# Shaping a minibinder against Mucin-6

This site on human Mucin-6 (MUC6) mixes hydrophobic side chains on strands with polar and charged groups, many on loops. A binder must cover the greasy surface without stranding charges away from water or a partner. All structures and effects here are predicted, and none comes from measurement.

Target sequence: GHCSLEGGSFVTTFDARPYRFHGTCTYILLQSPQLPEDGALMAVYDKSGVSHSETSLVAVVYLSRQDKIVISQDEVVTNNGEAKWLPYKTRNITVFRQTSTHLQMATSFGLELVVQLRPIFQAYVTVGPQFRGQTRGLCGNFNGDTTDDFTTSMGIAEGTASLFVDSWRAGNCPAALERETDPCS

Starting minibinder, 85 residues: SMKRIRVYIEVEGDPEKAEDLALKIEEIAKELGVEVFVFVREEDGKLVVVILVEGDEEKVKEFLERVREILKELGAKVEVEEEEL

Predicted complex (target, then binder):
Amino acid sequence: GHCSLEGGSFVTTFDARPYRFHGTCTYILLQSPQLPEDGALMAVYDKSGVSHSETSLVAVVYLSRQDKIVISQDEVVTNNGEAKWLPYKTRNITVFRQTSTHLQMATSFGLELVVQLRPIFQAYVTVGPQFRGQTRGLCGNFNGDTTDDFTTSMGIAEGTASLFVDSWRAGNCPAALERETDPCS
Amino acid sequence: SMKRIRVYIEVEGDPEKAEDLALKIEEIAKELGVEVFVFVREEDGKLVVVILVEGDEEKVKEFLERVREILKELGAKVEVEEEEL
């Protein structure tokens, strides 16, 4: 299964459903029981320098009980806040420079992440067949059916990308807080 | 010093309550200046709100106290797993 995060906040799900959103939060891309130690893959979006309404990918985060691996647009890789030289290995994960413009995170559990650093920061997620029907998040549920790829974190299938994306927030989101609560926070 | 703590909160089968709790937790994190990742997952037919909080030790302690106050009123099951940076 393949999921892509491309310029202008464009996403294509594991079931090949394309959508676009505008957001400045951290979002869950992928959760699955197939990821060890409560693993989750997340994406961080921020405003682009072009337009106030435009957003773009600025980092990808793999979070588990033991690790917080961050690959950011400044081309720095960290684990638990410490910068790491590449190639960087844990027991199950290797992060290395694939080409002059691409980094790769390879794992023993069927997840592969390729990050294009230049000319535009983009990410490509690949999962093995054991993930079929067992994913949740912005990359969809990988069940071969595009009609329910916009399933929220609460299990509700939505017809719009915006409601779906908002449900998968995983970090402080100034826009969401301003809509619901104190705008001065 | 920096603290990183993971909290699991079991919420009885009401997705709206789980979302409301997640939003309140995010508000507290913003007020105290701690970084938080909050997400919901389903486990054995139950909704579990998962929190990863990271920040200054004293502020993380205050965050946890305020979260515990909310949970005390709800009667929710709480497990705390502490991870040092």

## Y to W at position 8

The starting design has no reliable pose, so its contacts are unknown. What does Y to W at position 8, on its first strand, do?

It brings a large predicted gain and is carried forward. W8 rests against target L63, S64 and R65, and its broader ring probably helps anchor the binder.

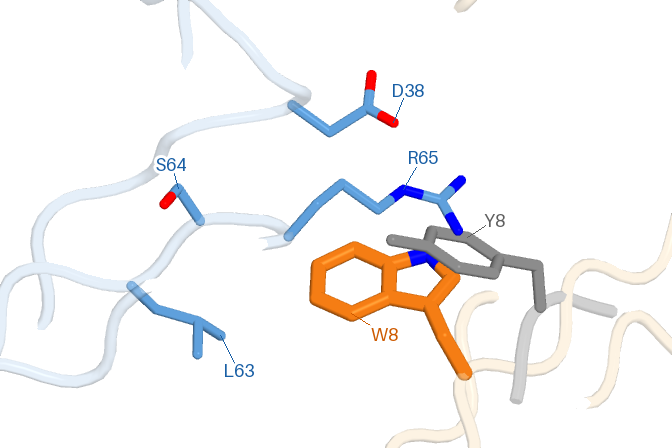
Y to W at position 8 (old side chain gray, new orange) with target D38, L63, S64 and R65 (blue), the old binder overlaid on the new pose. Only one of the repeated predictions is pictured each time, with dashes for its possible hydrogen bonds; the discussion ignores those that don't recur across predictions.

## W to Y at position 8, E to Y at position 26

Binder W8 covers target L63, S64 and R65, while E26, on the first helix, grazes target G171. What if both become tyrosine?

Predicted binding is far weaker, and both substitutions are dropped. No dependable pose remains, probably because the tryptophan is gone.

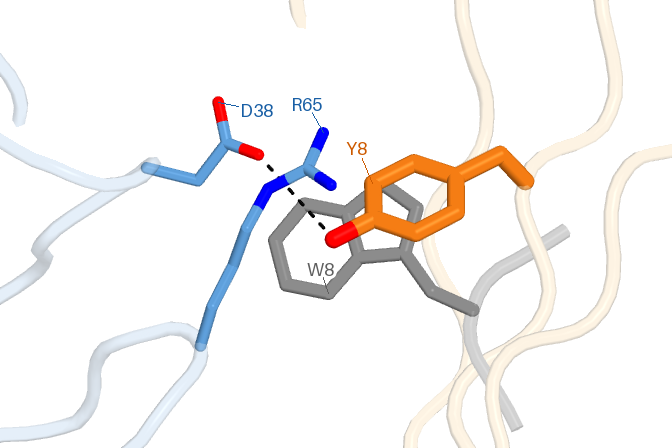
W to Y at position 8 with target D38 and R65, the old binder overlaid on the new pose.

## L to D at position 23, E to Y at position 26

On the binder's first helix, L23 has no lasting contact and E26 brushes target G171. How do aspartate and tyrosine, respectively, fare?

Predicted binding is about level, and neither stays. D23 skims target A175, while Y26 lies against target G171 and N172 and hydrogen-bonds to the backbone of A170 and G171. Losses elsewhere, including W8's contact with target L63, may offset this.

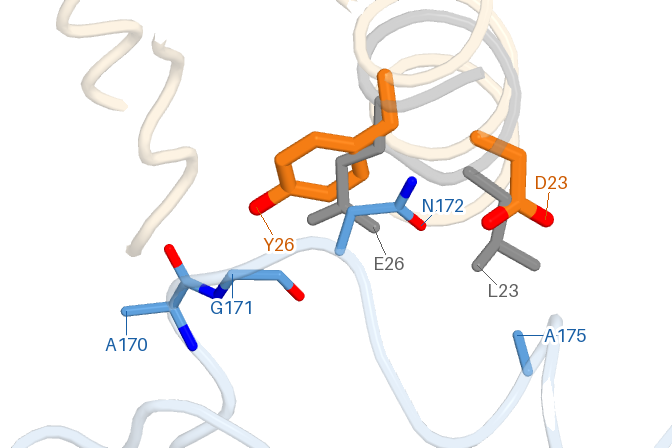
L to D at position 23 and E to Y at position 26, with target A170, G171, N172 and A175.

## W to Y at position 8, E to Y at position 26, F to Y at positions 37 and 39

On the binder's second strand, F37 touches target T26, M42 and A170, and F39 touches target I28, L63 and A170. What if both become tyrosine, along with W8 (against target L63 to R65) and E26 (near target G171)?

The result is a large predicted loss, and nothing is kept. Y8, Y26, Y37 and Y39 hydrogen-bond to target D38, the G171 backbone, K68 and Q31, respectively. These bonds apparently cannot replace lost packing, such as the tryptophan's.

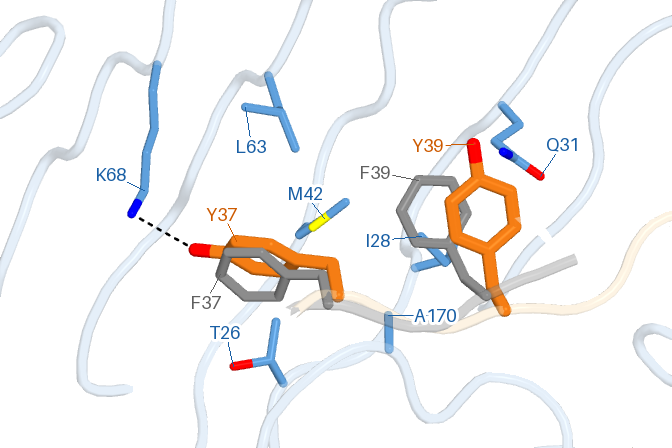
F to Y at positions 37 and 39, with target T26, I28, Q31, M42 and K68.

## V to I at position 40

Binder V40, on the second strand, hydrogen-bonds through its backbone to target Q31. Does isoleucine make a difference?

Predicted binding hardly moves, so valine stays. I40 keeps the bond and reaches target S153, perhaps too small an addition to matter.

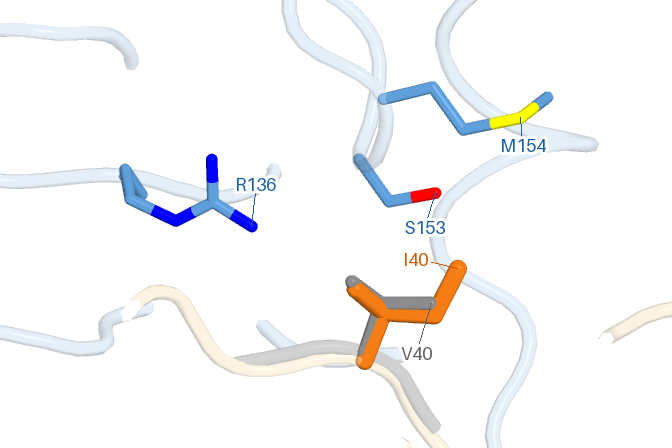
V to I at position 40, with target R136, S153 and M154.

## W to Y at position 8, E to R at position 43, L to W at position 52

Binder W8 meets target L63 to R65, second-strand E43 has no regular partner, and third-strand L52 touches target L63. What comes of changing all three?

The candidate roughly ties the best design so far in predicted binding and is set aside. Y8 touches target R65, R43 forms a salt bridge with target D38 but lies near R65, and W52 spans target L63 and K68. Since earlier Y8 designs fare poorly, R43, W52 or both may be compensating.

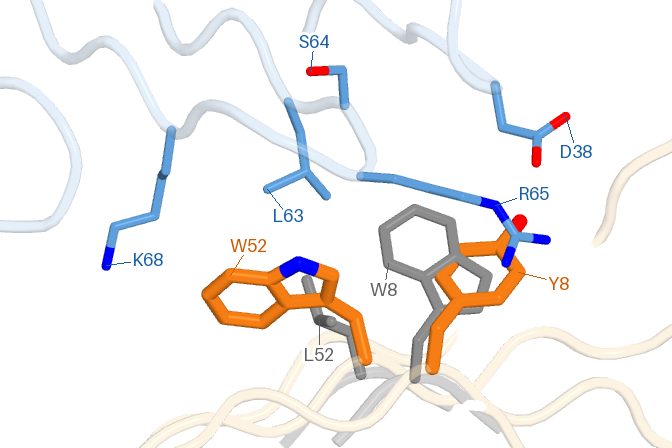
W to Y at position 8 and L to W at position 52, with target L63, R65 and K68.

## A to I at position 18, K to R at position 46, L to W at position 52

Binder A18 (first helix) and K46 (third strand) lack steady contacts, while L52 leans on target L63. How does this trio of substitutions do?

It is predicted to bind more tightly, and all three are carried forward. I18 and R46 remain unengaged, but W52 and F37 now both touch target L63 and K68. Fuller aromatic coverage is a plausible cause, though no substitution is tested alone.

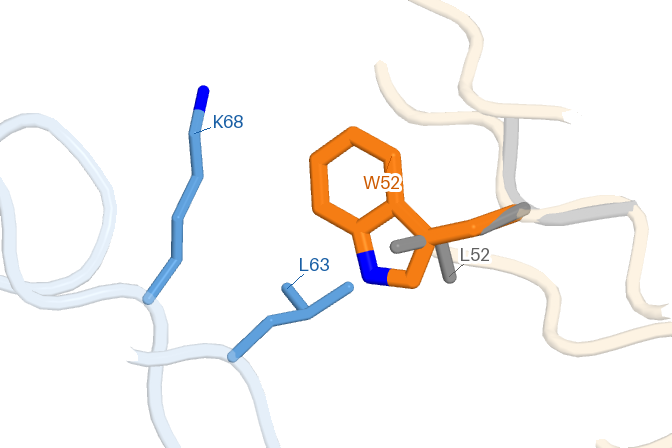
L to W at position 52, with target L63 and K68.

## F to Y at position 37

Binder F37 now contacts target T26, M42, L63, K68 and A170. What does adding a hydroxyl do?

Predicted binding is essentially unchanged, and phenylalanine remains. Y37 trades target A170 for N172 and keeps the rest, suggesting that the ring does the work.

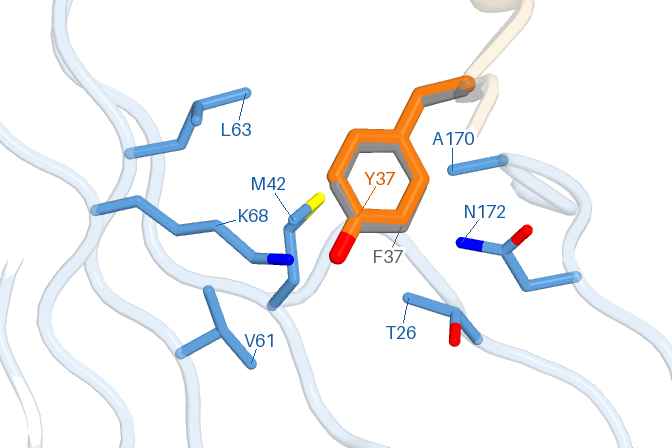
F to Y at position 37, with target T26, M42, L63, K68 and N172.

## E to Y at position 26, F to Y at position 39, V to I at position 40

Binder E26 skims target A170 and G171, F39 covers target I28, L63 and A170, and V40 meets target Q31 and S153. What if all three grow?

No clear predicted gain or loss follows, and none is kept. Y26 bonds to the target's G171 backbone, Y39 adds target M42, and I40 adds target M154. The contacts do not explain why this yields nothing.

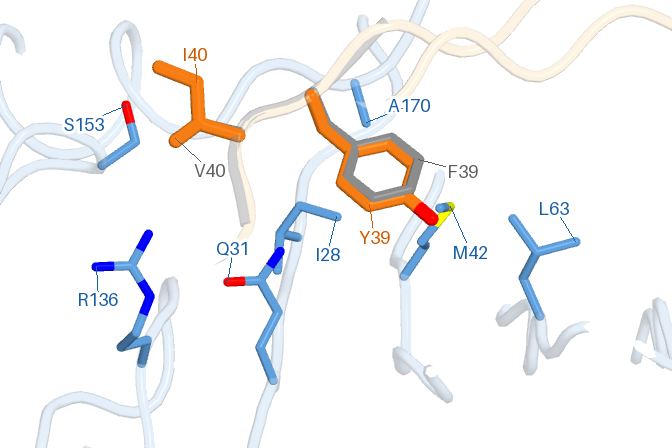
F to Y at position 39 and V to I at position 40, with target I28, Q31, M42 and S153.

## E to Y at position 26, V to I at position 40

What if only binder E26, near target A170 and G171, and V40, beside target Q31 and S153, change?

Predicted binding again holds steady, and the best design so far stands. Y26 and I40 repeat their contacts from the previous candidate, which seem to add little.

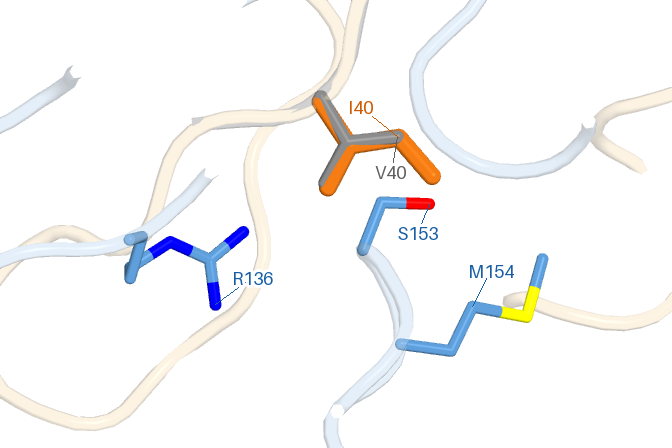
V to I at position 40, with target R136, S153 and M154.

## E to Y at position 26, V to I at position 40, A to V at position 76

Binder A76 sits in a loop without lasting target contact. What happens when valine there joins the same two substitutions?

This candidate is predicted to bind far more weakly and is discarded. Y26 lacks its hydrogen bond, and I40's backbone bonds to target R136 instead of Q31. Comparison with the previous candidate implicates V76, which has no steady contact either; its branched side chain may disturb the binder's fold.

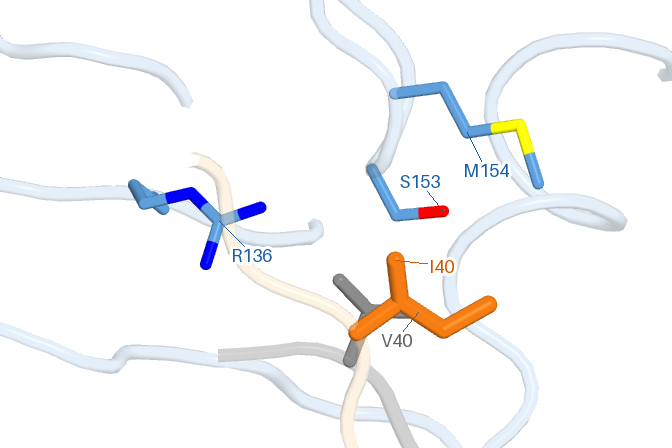
V to I at position 40 in this candidate, with target R136, S153 and M154.

## E to L at position 19, K to E at position 30, F to Y at position 39, V to I at position 40, R to L at position 68

On the binder's helices, E19 touches target M154, while K30 and R68 lack regular partners. F39 meets target I28, L63 and A170, and V40 meets target Q31 and S153. What do these five substitutions do together?

Predicted binding is slightly stronger, and all five are carried forward. Y39 exchanges target L63 for M42, I40 adds target M154, and L19, E30 and L68 make no steady contact. Y39 and I40 brought no gain earlier alongside Y26, so the helix substitutions may contribute indirectly.

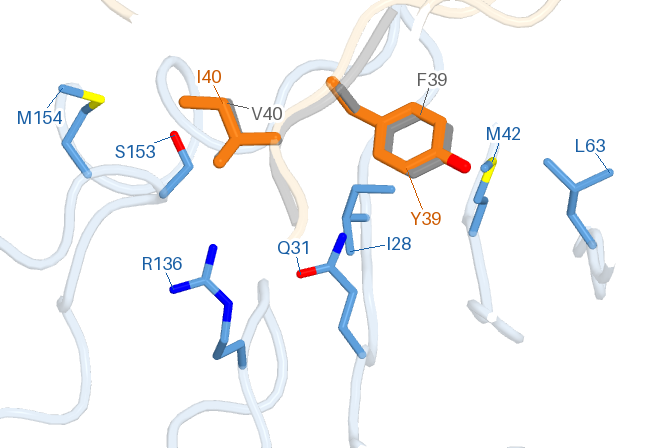
F to Y at position 39 and V to I at position 40, with target I28, M42, S153 and M154.

## W to E at position 8, A to D at position 22

Binder W8 lies against target L63 to R65, and first-helix A22 grazes target R169. How do acids fare here?

A large predicted loss rules the pair out. D22 only brushes target R169, and E8 sits near the negative target D38. Lost ring packing and charge repulsion are the likely causes.

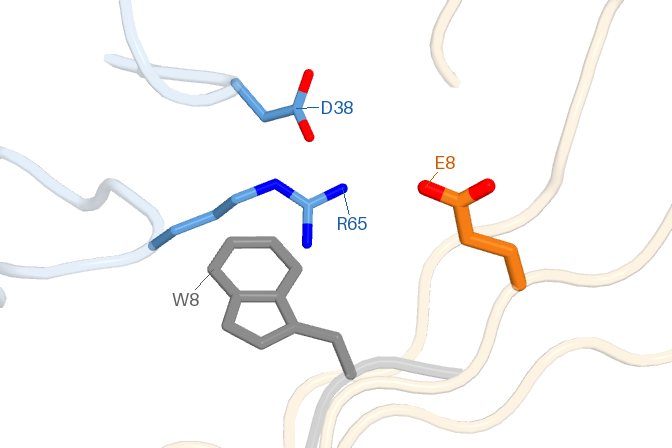
W to E at position 8 with target D38 and R65, the old binder overlaid on the new pose.

## R to S at position 6, E to H at position 27

Binder R6, on the first strand, hydrogen-bonds to target N80, while first-helix E27 has no steady partner. Does replacing them matter?

Predicted binding is much the same, and neither substitution is adopted. S6 and H27 make no lasting contact, but binder R4 bonds to the target's N80 backbone, possibly standing in for R6.

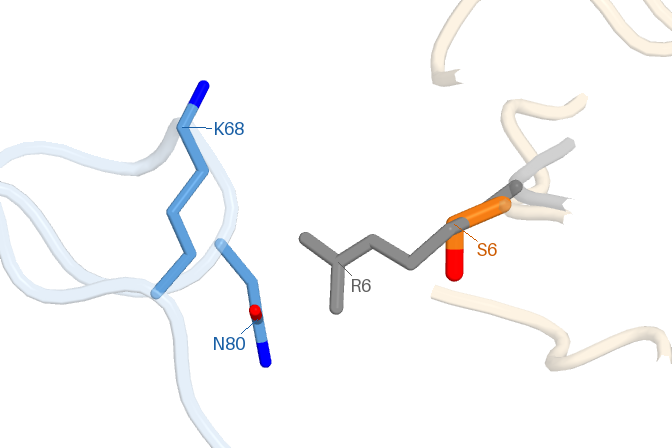
R to S at position 6, with target K68 and N80.

## What does this target want from a binder?

The best design overall is the five-substitution candidate, which inherits W8, I18, R46 and W52. It has a confidently modelled interface and is predicted to bind far more tightly than the start.

Final sequence: SMKRIRVWIEVEGDPEKILDLALKIEEIAEELGVEVFVYIREEDGRLVVVIWVEGDEEKVKEFLERVLEILKELGAKVEVEEEEL

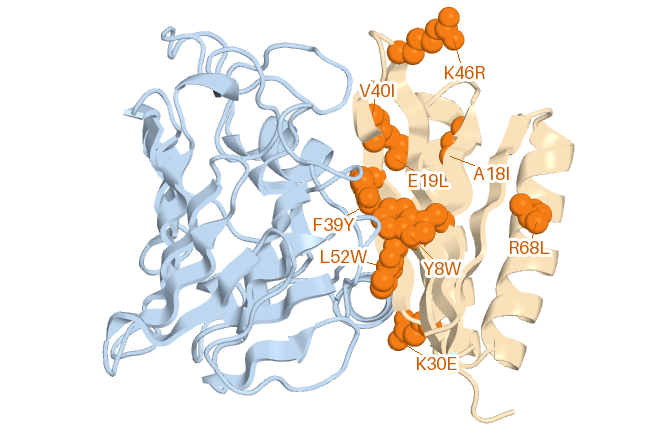
The final complex, with the target pale blue, the binder pale orange and side chains that differ from the start as orange spheres.

The predictions favor aromatic packing around target L63. Tryptophan at binder position 8 has the clearest support, while W52, against target L63 and K68, is supported only in combinations. Positions 37 and 39 cover target T26, I28 and M42, and each can accept phenylalanine or tyrosine with W8 present. Position 40 takes valine or isoleucine.

Around these residues, the backbones of binder V38 and I40 bond to target A170 and Q31. Binder glutamates pair with target R65, K68 and R169, and binder R41 with target D38.

The predictions argue against valine at position 76, an acid at position 8 or tyrosine there without compensating substitutions, and relying on extra hydrogen bonds to replace broad aromatic contact.